# Tuning a minibinder against a streptococcal lyase

The target was a *Streptococcus* protein classed among lactoylglutathione lyase and related lyases.

Target sequence: MIQSIGQVMLYMDDTKAAMEFWTQKAGFVLLKTEEFPDATSYTIAPSEEADVQFVLHNKDWVAKMNPGMNLGIPSILMSSKDIHATQAQFIEKGIAANPVVEMAGMLTFNFPDNEGNYFAVRQID

Starting minibinder: SPRKEEIVEDFAETVSQMVEEASEYFEERGDEEKVEFFRSMGESQLESFEQIAKYGDISDERLLRIAKNYIDYFLLEAQLSMQQ

The predicted pose of the binder on its target:
């Protein structure tokens, strides 16, 4: 039986810049740095206690090892207990976050990372 | 650089066209919230892209990939909104 989703791999052109975006602007913490001869990978999460982690891998490095692998960024919906404060903080940090909108009773907004990949956030209790 | 200026100009033209098309679609349907949403997204994308192009330590190739990501997302949001 699968117990949980543990990690989501994000394939980035620049993993250091991505790690800096998430930790310096989006409030994530750096959990692990992995050095390889031709690349550096980073594991990040909203907190050290988070159930799910992002692993940032260099796109070109992975493509060389696995030609034809799907390297697209998946659609990811994250959660915030205070979506208005989160959106305002993202704007203050220079993230091009879109306005909070309501759909079917759910508040949400989306924003691009440092490479223009969009992520979404929803309000939770 | 002249090449990055050309990339920014092409991106701005594309965003302007996408905003115009989305705005016309939702304006005809009386959906002012969607009109303002897509205008806001286009403005934010252009402002962000101009900053990246001007101050970013980024290659022309990587800058073009960011432009593509912005355009793809705008189109996806527009398509999803039009299905409702």
């Amino acid at each position: 039986m699968i117990q949980s989703i543990g990690q989501v791999m994000l394939y980035m052109d620049d993993t250091k810049a991505a790690m800096e975006f998430w930790t310096q602007k989006a409030g994530f913490v750096l959990l692990k740095t992995e050095e390889f001869p031709d690349a550096t990978s980073y594991t990040i999460a909203p907190s050290e206690e988070a159930d799910v982690q992002f692993v940032l891998h260099n796109k070109d490095w992975v493509a060389k090892m696995n030609p034809g692998m799907n390297l697209g960024i998946p659609s990811i919906l994250m959660s915030s207990k205070d979506i208005h404060a989160t959106q305002a903080q993202f704007i203050e940090k220079g993230i091009a976050a879109n306005p909070v909108v309501e759909m079917a009773g759910m508040l949400t907004f989306n924003f691009p990372d440092n490479e223009g990949n969009y992520f979404a956030v929803r309000q939770i209790d | 650089s002249p090449r990055k200026e050309e990339i920014v100009e092409d991106f701005a033209e594309t965003v302007s066209q996408m905003v115009e098309e989305a705005s016309e679609y939702f304006e005809e349907r009386g959906d002012e919230e969607k009109v303002e949403f897509f205008r806001s997204m286009g403005e934010s994308q252009l402002e962000s892209f101009e900053q990246i192009a001007k101050y970013g330590d980024i290659s022309d190739e990587r800058l073009l990939r960011i432009a593509k990501n912005y355009i793809d997302y705008f189109l996806l949001e527009a398509q999803l909104s039009m299905q409702q």

All structures here were computer models, and all binding outcomes were predictions drawn from them rather than measurements.

## 1. Glutamine in place of Ser44

This mutation in the binder's second helix was predicted to stabilize the complex. The starting design had not docked convincingly, whereas Gln44 now rested against Ala96 in a target loop. The longer side chain may have spanned a gap that serine could not. This candidate became the reference, the best design so far and the basis for further mutations.

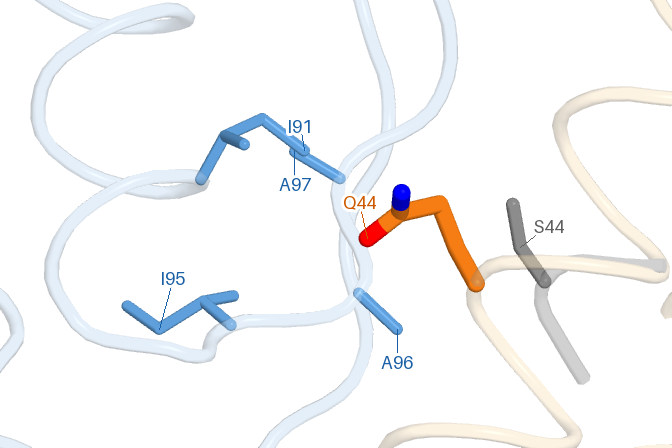
Glutamine (orange) in place of Ser44 (gray), with target residues Ile91, Ile95, Ala96 and Ala97 (blue). Dashes in these pictures mark polar contacts in a single prediction; the text goes by what most predictions agree on, which may be fewer bonds.

## 2. Glutamine in place of Phe37

Strong destabilization of the complex was predicted, and the candidate was dropped. In the second helix, Phe37 had lain against the target's Asn98, Pro99 and Val101; with glutamine, the binder had no reliable placement. Proline and valine offer nonpolar surfaces, which an aromatic ring probably covered better than a flexible amide could.

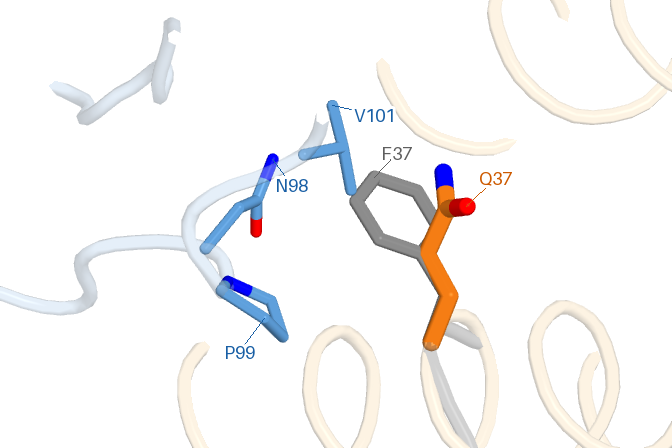
Glutamine in place of Phe37, overlaid on the reference pose near target Asn98, Pro99 and Val101.

## 3. Glutamate in place of Arg65

This charge reversal in the third helix was predicted to destabilize the complex severely and was not kept. Arg65 had formed a salt bridge with the target's Asp13. Glutamate would set one negative charge against another, a likely reason that no dependable pose emerged.

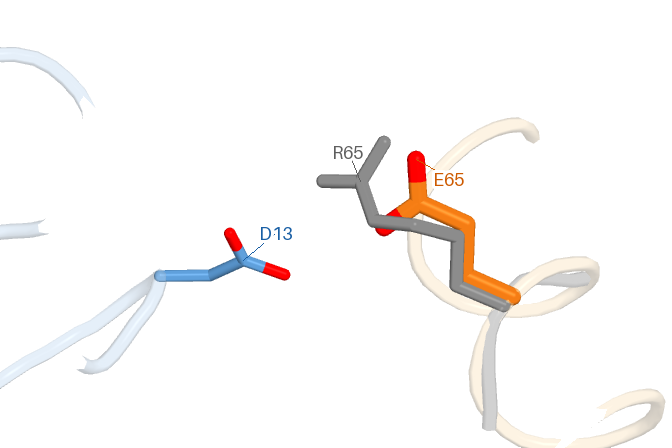
Glutamate in place of Arg65, overlaid on the reference pose near target Asp13.

## 4. Threonine in place of Tyr73

The complex was predicted to be far less stable, so the reference stood. From the third helix, Tyr73 had hydrogen-bonded to the target's Asn110 and leaned against both that residue and Tyr118. Threonine left the docking uncertain. Although it also carries a hydroxyl, it was probably too short to reach these strand residues.

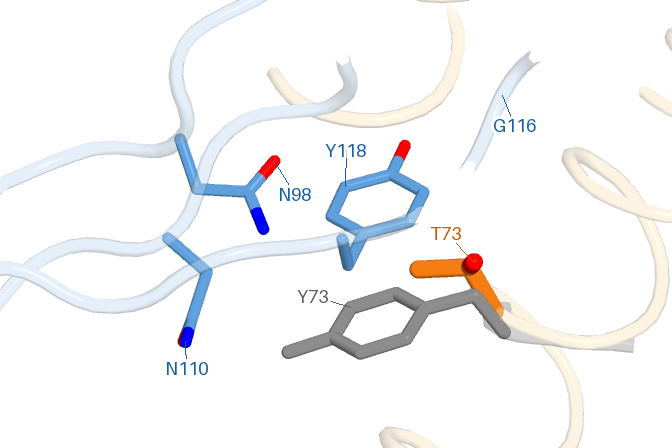
Threonine in place of Tyr73, overlaid on the reference pose near target Asn98, Asn110, Gly116 and Tyr118.

## 5. Lysine in place of Gln51

Lysine at this second-helix position was predicted to stabilize the complex, and the candidate became the reference. Neither residue made lasting contact with the target, so the contacts did not explain the gain. Added positive charge may have suited the pairing of an acidic binder with an acidic target.

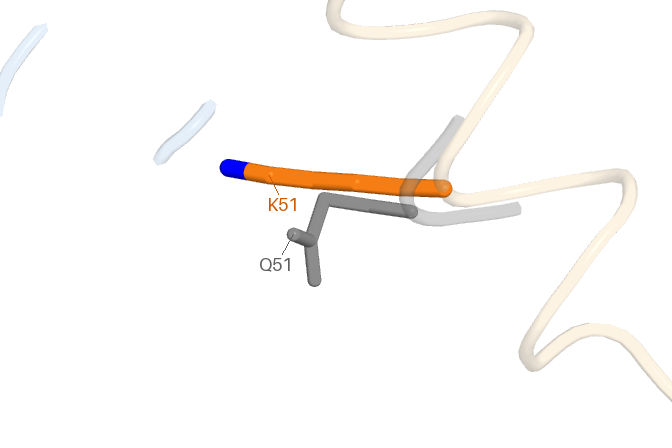
Lysine in place of Gln51, with no target residue close enough to be drawn.

## 6. Histidine in place of Tyr73

This candidate was predicted to destabilize the complex greatly and was set aside. Histidine preserved tyrosine's hydrogen bond to the target's Asn110 and its contact with Tyr118, but no longer packed against Asn110. The binder's Glu77 also gained a hydrogen bond to Asn110. So modest a rearrangement did not account for so large a loss.

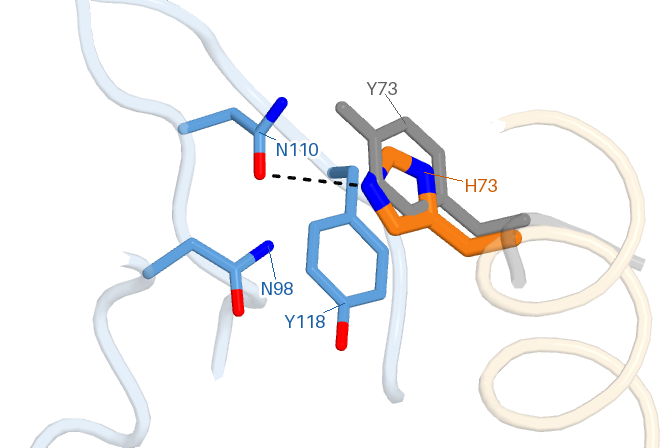
Histidine in place of Tyr73, beside target Asn98, Asn110 and Tyr118.

## 7. Glutamate in place of Asp10

Lengthening this acidic side chain in the first helix was predicted to destabilize the complex, and aspartate stayed. The charge was unchanged and neither residue consistently touched the target, leaving no explanation at the interface.

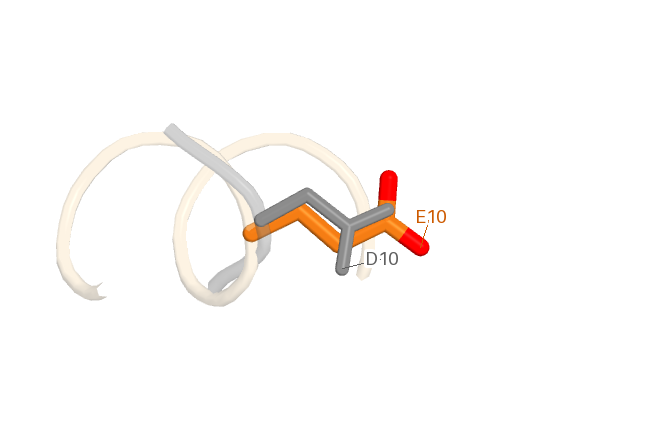
Glutamate in place of Asp10, with no target residue within drawing range.

## 8. Glutamine in place of Glu77

A steep fall in the stability of the complex was predicted, and the mutation was discarded. Glu77, in the third helix, had only grazed the target's Asn110, yet its neutral counterpart yielded no trustworthy pose. The charge may have mattered, since a carboxylate accepts hydrogen bonds more strongly than an amide, but that faint contact was thin evidence.

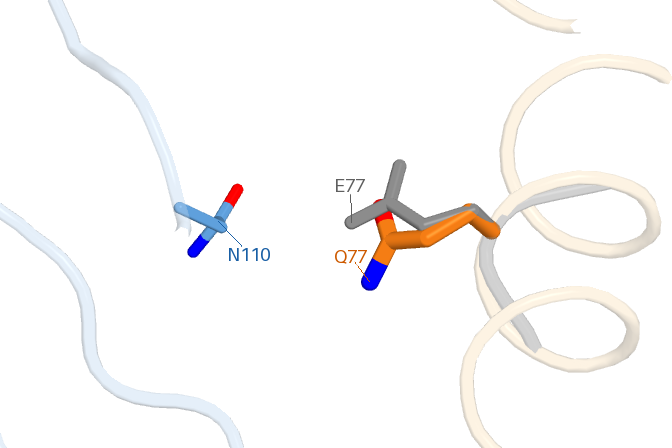
Glutamine in place of Glu77, overlaid on the reference pose near target Asn110.

## 9. Proline in place of Asn69

Proline was predicted to destabilize the complex sharply, so the reference was unchanged. Asn69 had hydrogen-bonded to the backbone of the target's Glu115 and nestled against Gly116; without it, the binder found no convincing position. Proline cannot supply that bond and could also have kinked the third helix.

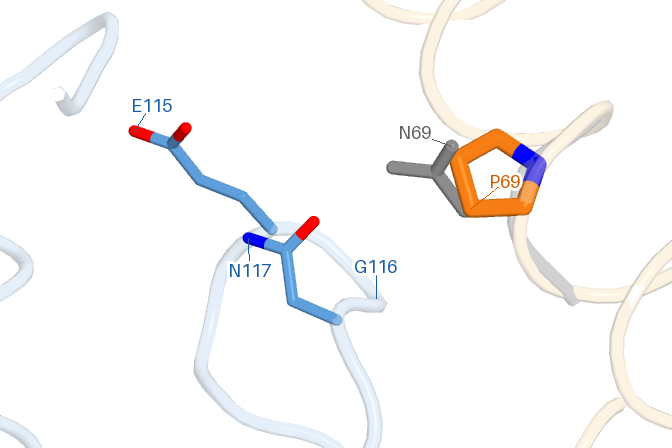
Proline in place of Asn69, overlaid on the reference pose near target Glu115, Gly116 and Asn117.

## 10. Leucine in place of Ile66

This exchange of isomers was predicted to leave the complex much less stable and went no further. Ile66, in the third helix, had pressed against the target's Glu115, while the leucine candidate could not be placed reliably. The two residues are similarly hydrophobic but branch at different carbons, which suggested a requirement for shape.

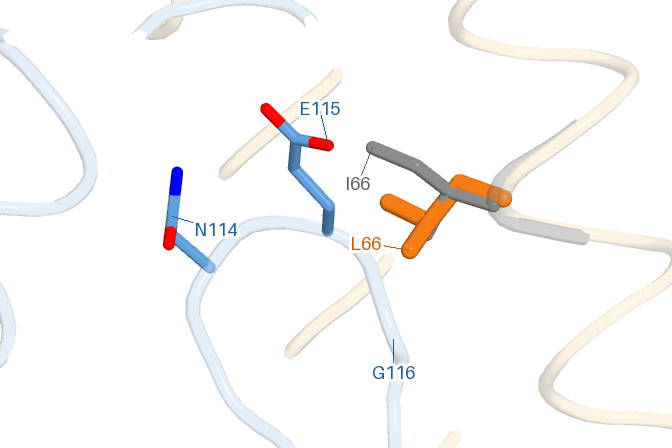
Leucine in place of Ile66, overlaid on the reference pose near target Asn114, Glu115 and Gly116.

## 11. Asparagine in place of Arg62

The prediction was a heavily destabilized complex, and arginine was retained. Reaching from the third helix, Arg62 had lain along the target's Asp13 and hydrogen-bonded to its backbone. With asparagine the pose became uncertain, probably because a short, neutral side chain lacked both the reach and the charge for this acidic loop.

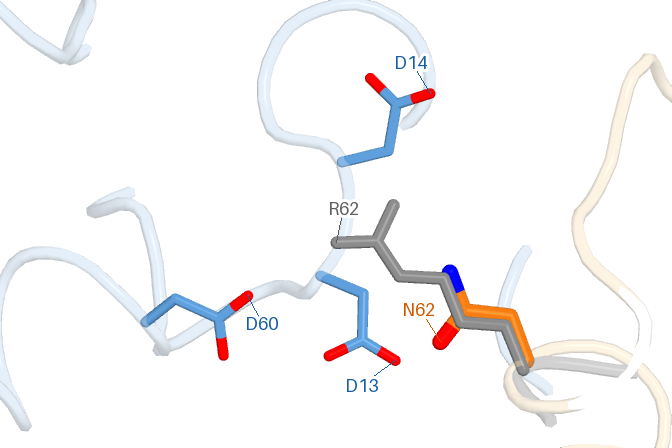
Asparagine in place of Arg62, overlaid on the reference pose near target Asp13, Asp14 and Asp60.

## 12. Glutamate in place of Gln79

Adding this negative charge to the third helix was predicted to stabilize the complex, and the candidate took over as the reference. Neither side chain engaged the target persistently. Any benefit was presumably indirect, and the contacts did not reveal its source.

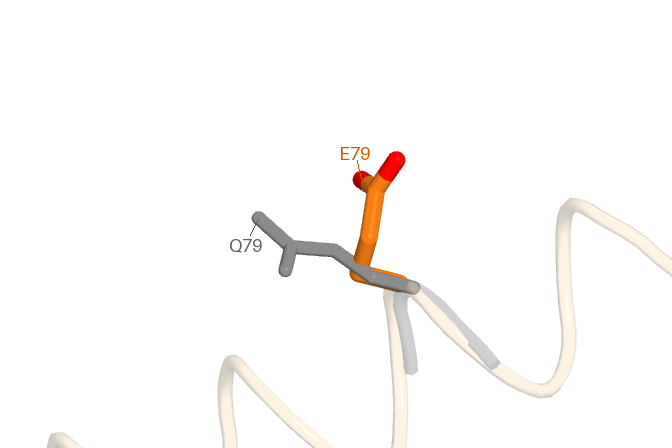
Glutamate in place of Gln79, with no target residue near enough to appear.

## 13. Aspartate in place of Gln44

Aspartate was predicted to destabilize the complex substantially and was not adopted. Gln44 had rested on the target's Ala96, whereas aspartate, like the original serine, gave no settled pose. Both shorter residues may have failed to reach the loop, and a charge would also be poorly suited to alanine's nonpolar surface.

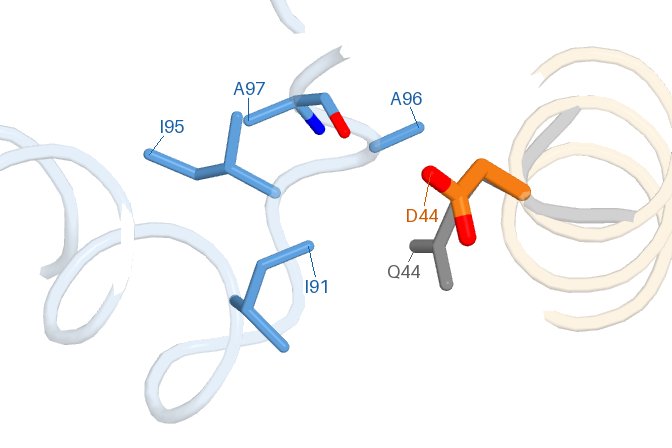
Aspartate in place of Gln44, overlaid on the reference pose near target Ile91, Ile95, Ala96 and Ala97.

## 14. Phenylalanine in place of Asn69

A large loss of stability was predicted for the complex, so asparagine remained. Its hydrogen bond to the target's Glu115 backbone and its fit against Gly116 gave way to uncertain docking. Like proline, phenylalanine has no side-chain donor for that bond, and its bulk may have crowded the close approach to glycine.

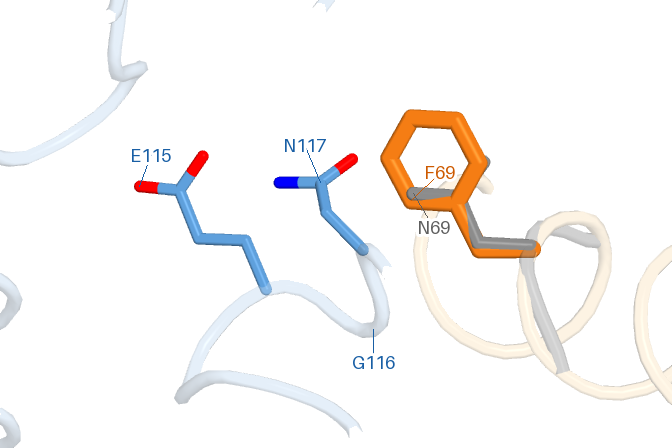
Phenylalanine in place of Asn69, overlaid on the reference pose near target Glu115, Gly116 and Asn117.

## 15. Leucine in place of Ile52

This second-helix mutation was predicted to destabilize the complex markedly, and the reference held. Ile52 had brushed the target's Asn114, while leucine kept no regular contact. Losing so light a touch hardly explained the outcome; altered packing among the binder's own helices was one possibility.

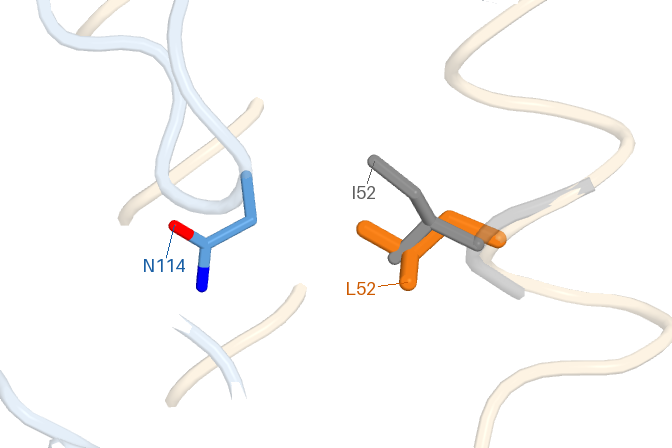
Leucine in place of Ile52, beside target Asn114.

## 16. Histidine in place of Tyr73

On the current reference, histidine was predicted to stabilize the complex, and it was carried forward. As in candidate 6, it kept the hydrogen bond to the target's Asn110 and the contact with Tyr118, gave up packing against Asn110, and was accompanied by a new bond from the binder's Glu77 to Asn110.

The two histidine candidates differed only in the binder's Glu79, and their contacts did not explain the opposite outcomes. The effect may have depended on the surrounding sequence, or reflected variability in the predictions.

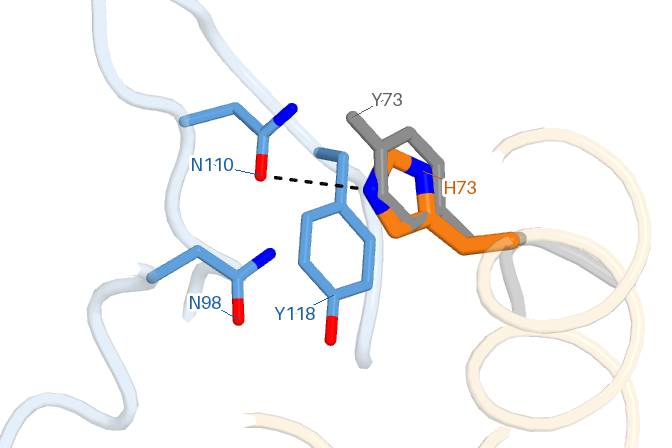
Histidine in place of Tyr73, shown with target Asn98, Asn110 and Tyr118.

## What this target wants from a binder

Candidate 16 was the best overall, combining Gln44, Lys51, His73 and Glu79. It docked convincingly and was predicted to form a far more stable complex than the starting design.

Final minibinder: SPRKEEIVEDFAETVSQMVEEASEYFEERGDEEKVEFFRSMGEQQLESFEKIAKYGDISDERLLRIAKNYIDHFLLEAELSMQQ

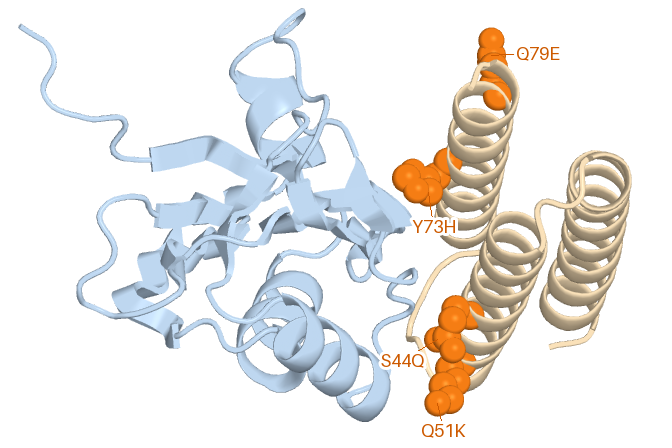
The whole final complex, with the target pale blue, the binder pale orange and the side chains that differ from the start as orange spheres.

The binder's second and third helices carried the modeled interface. In the second, the predictions favored an aromatic residue at position 37, over the target's Pro99 and Val101, and the reach of glutamine at 44, which finally touched both Ile91 and Ala96. The binder's Ser40, Met41 and Gln45 met the target's Pro99, Asn98 and Tyr118, respectively, but were never varied.

In the third helix, the predictions favored arginines at 62 and 65 facing the target's Asp13, with Arg62 also forming a salt bridge to Asp60 in the final model. They preferred isoleucine at 66 against Glu115, and a compact hydrogen-bond donor, asparagine, at 69 for that residue's backbone. The target's Asn110 was best served by a hydrogen-bonding ring at 73 and glutamate at 77, though histidine surpassed tyrosine only with the binder's Glu79 present. The binder's Tyr70, also untested, covered the target's Pro112, Gly116 and Tyr118.

The predictions argued against shortening binder residues 44 or 62, removing the ring at 37 or 73, reversing the charge at 65, neutralizing 77, or placing proline or a bulky ring at 69. They also disfavored seemingly conservative mutations, namely leucine at 52 or 66 and glutamate at 10, while favoring Lys51 and Glu79 for reasons that direct contact with the target did not explain.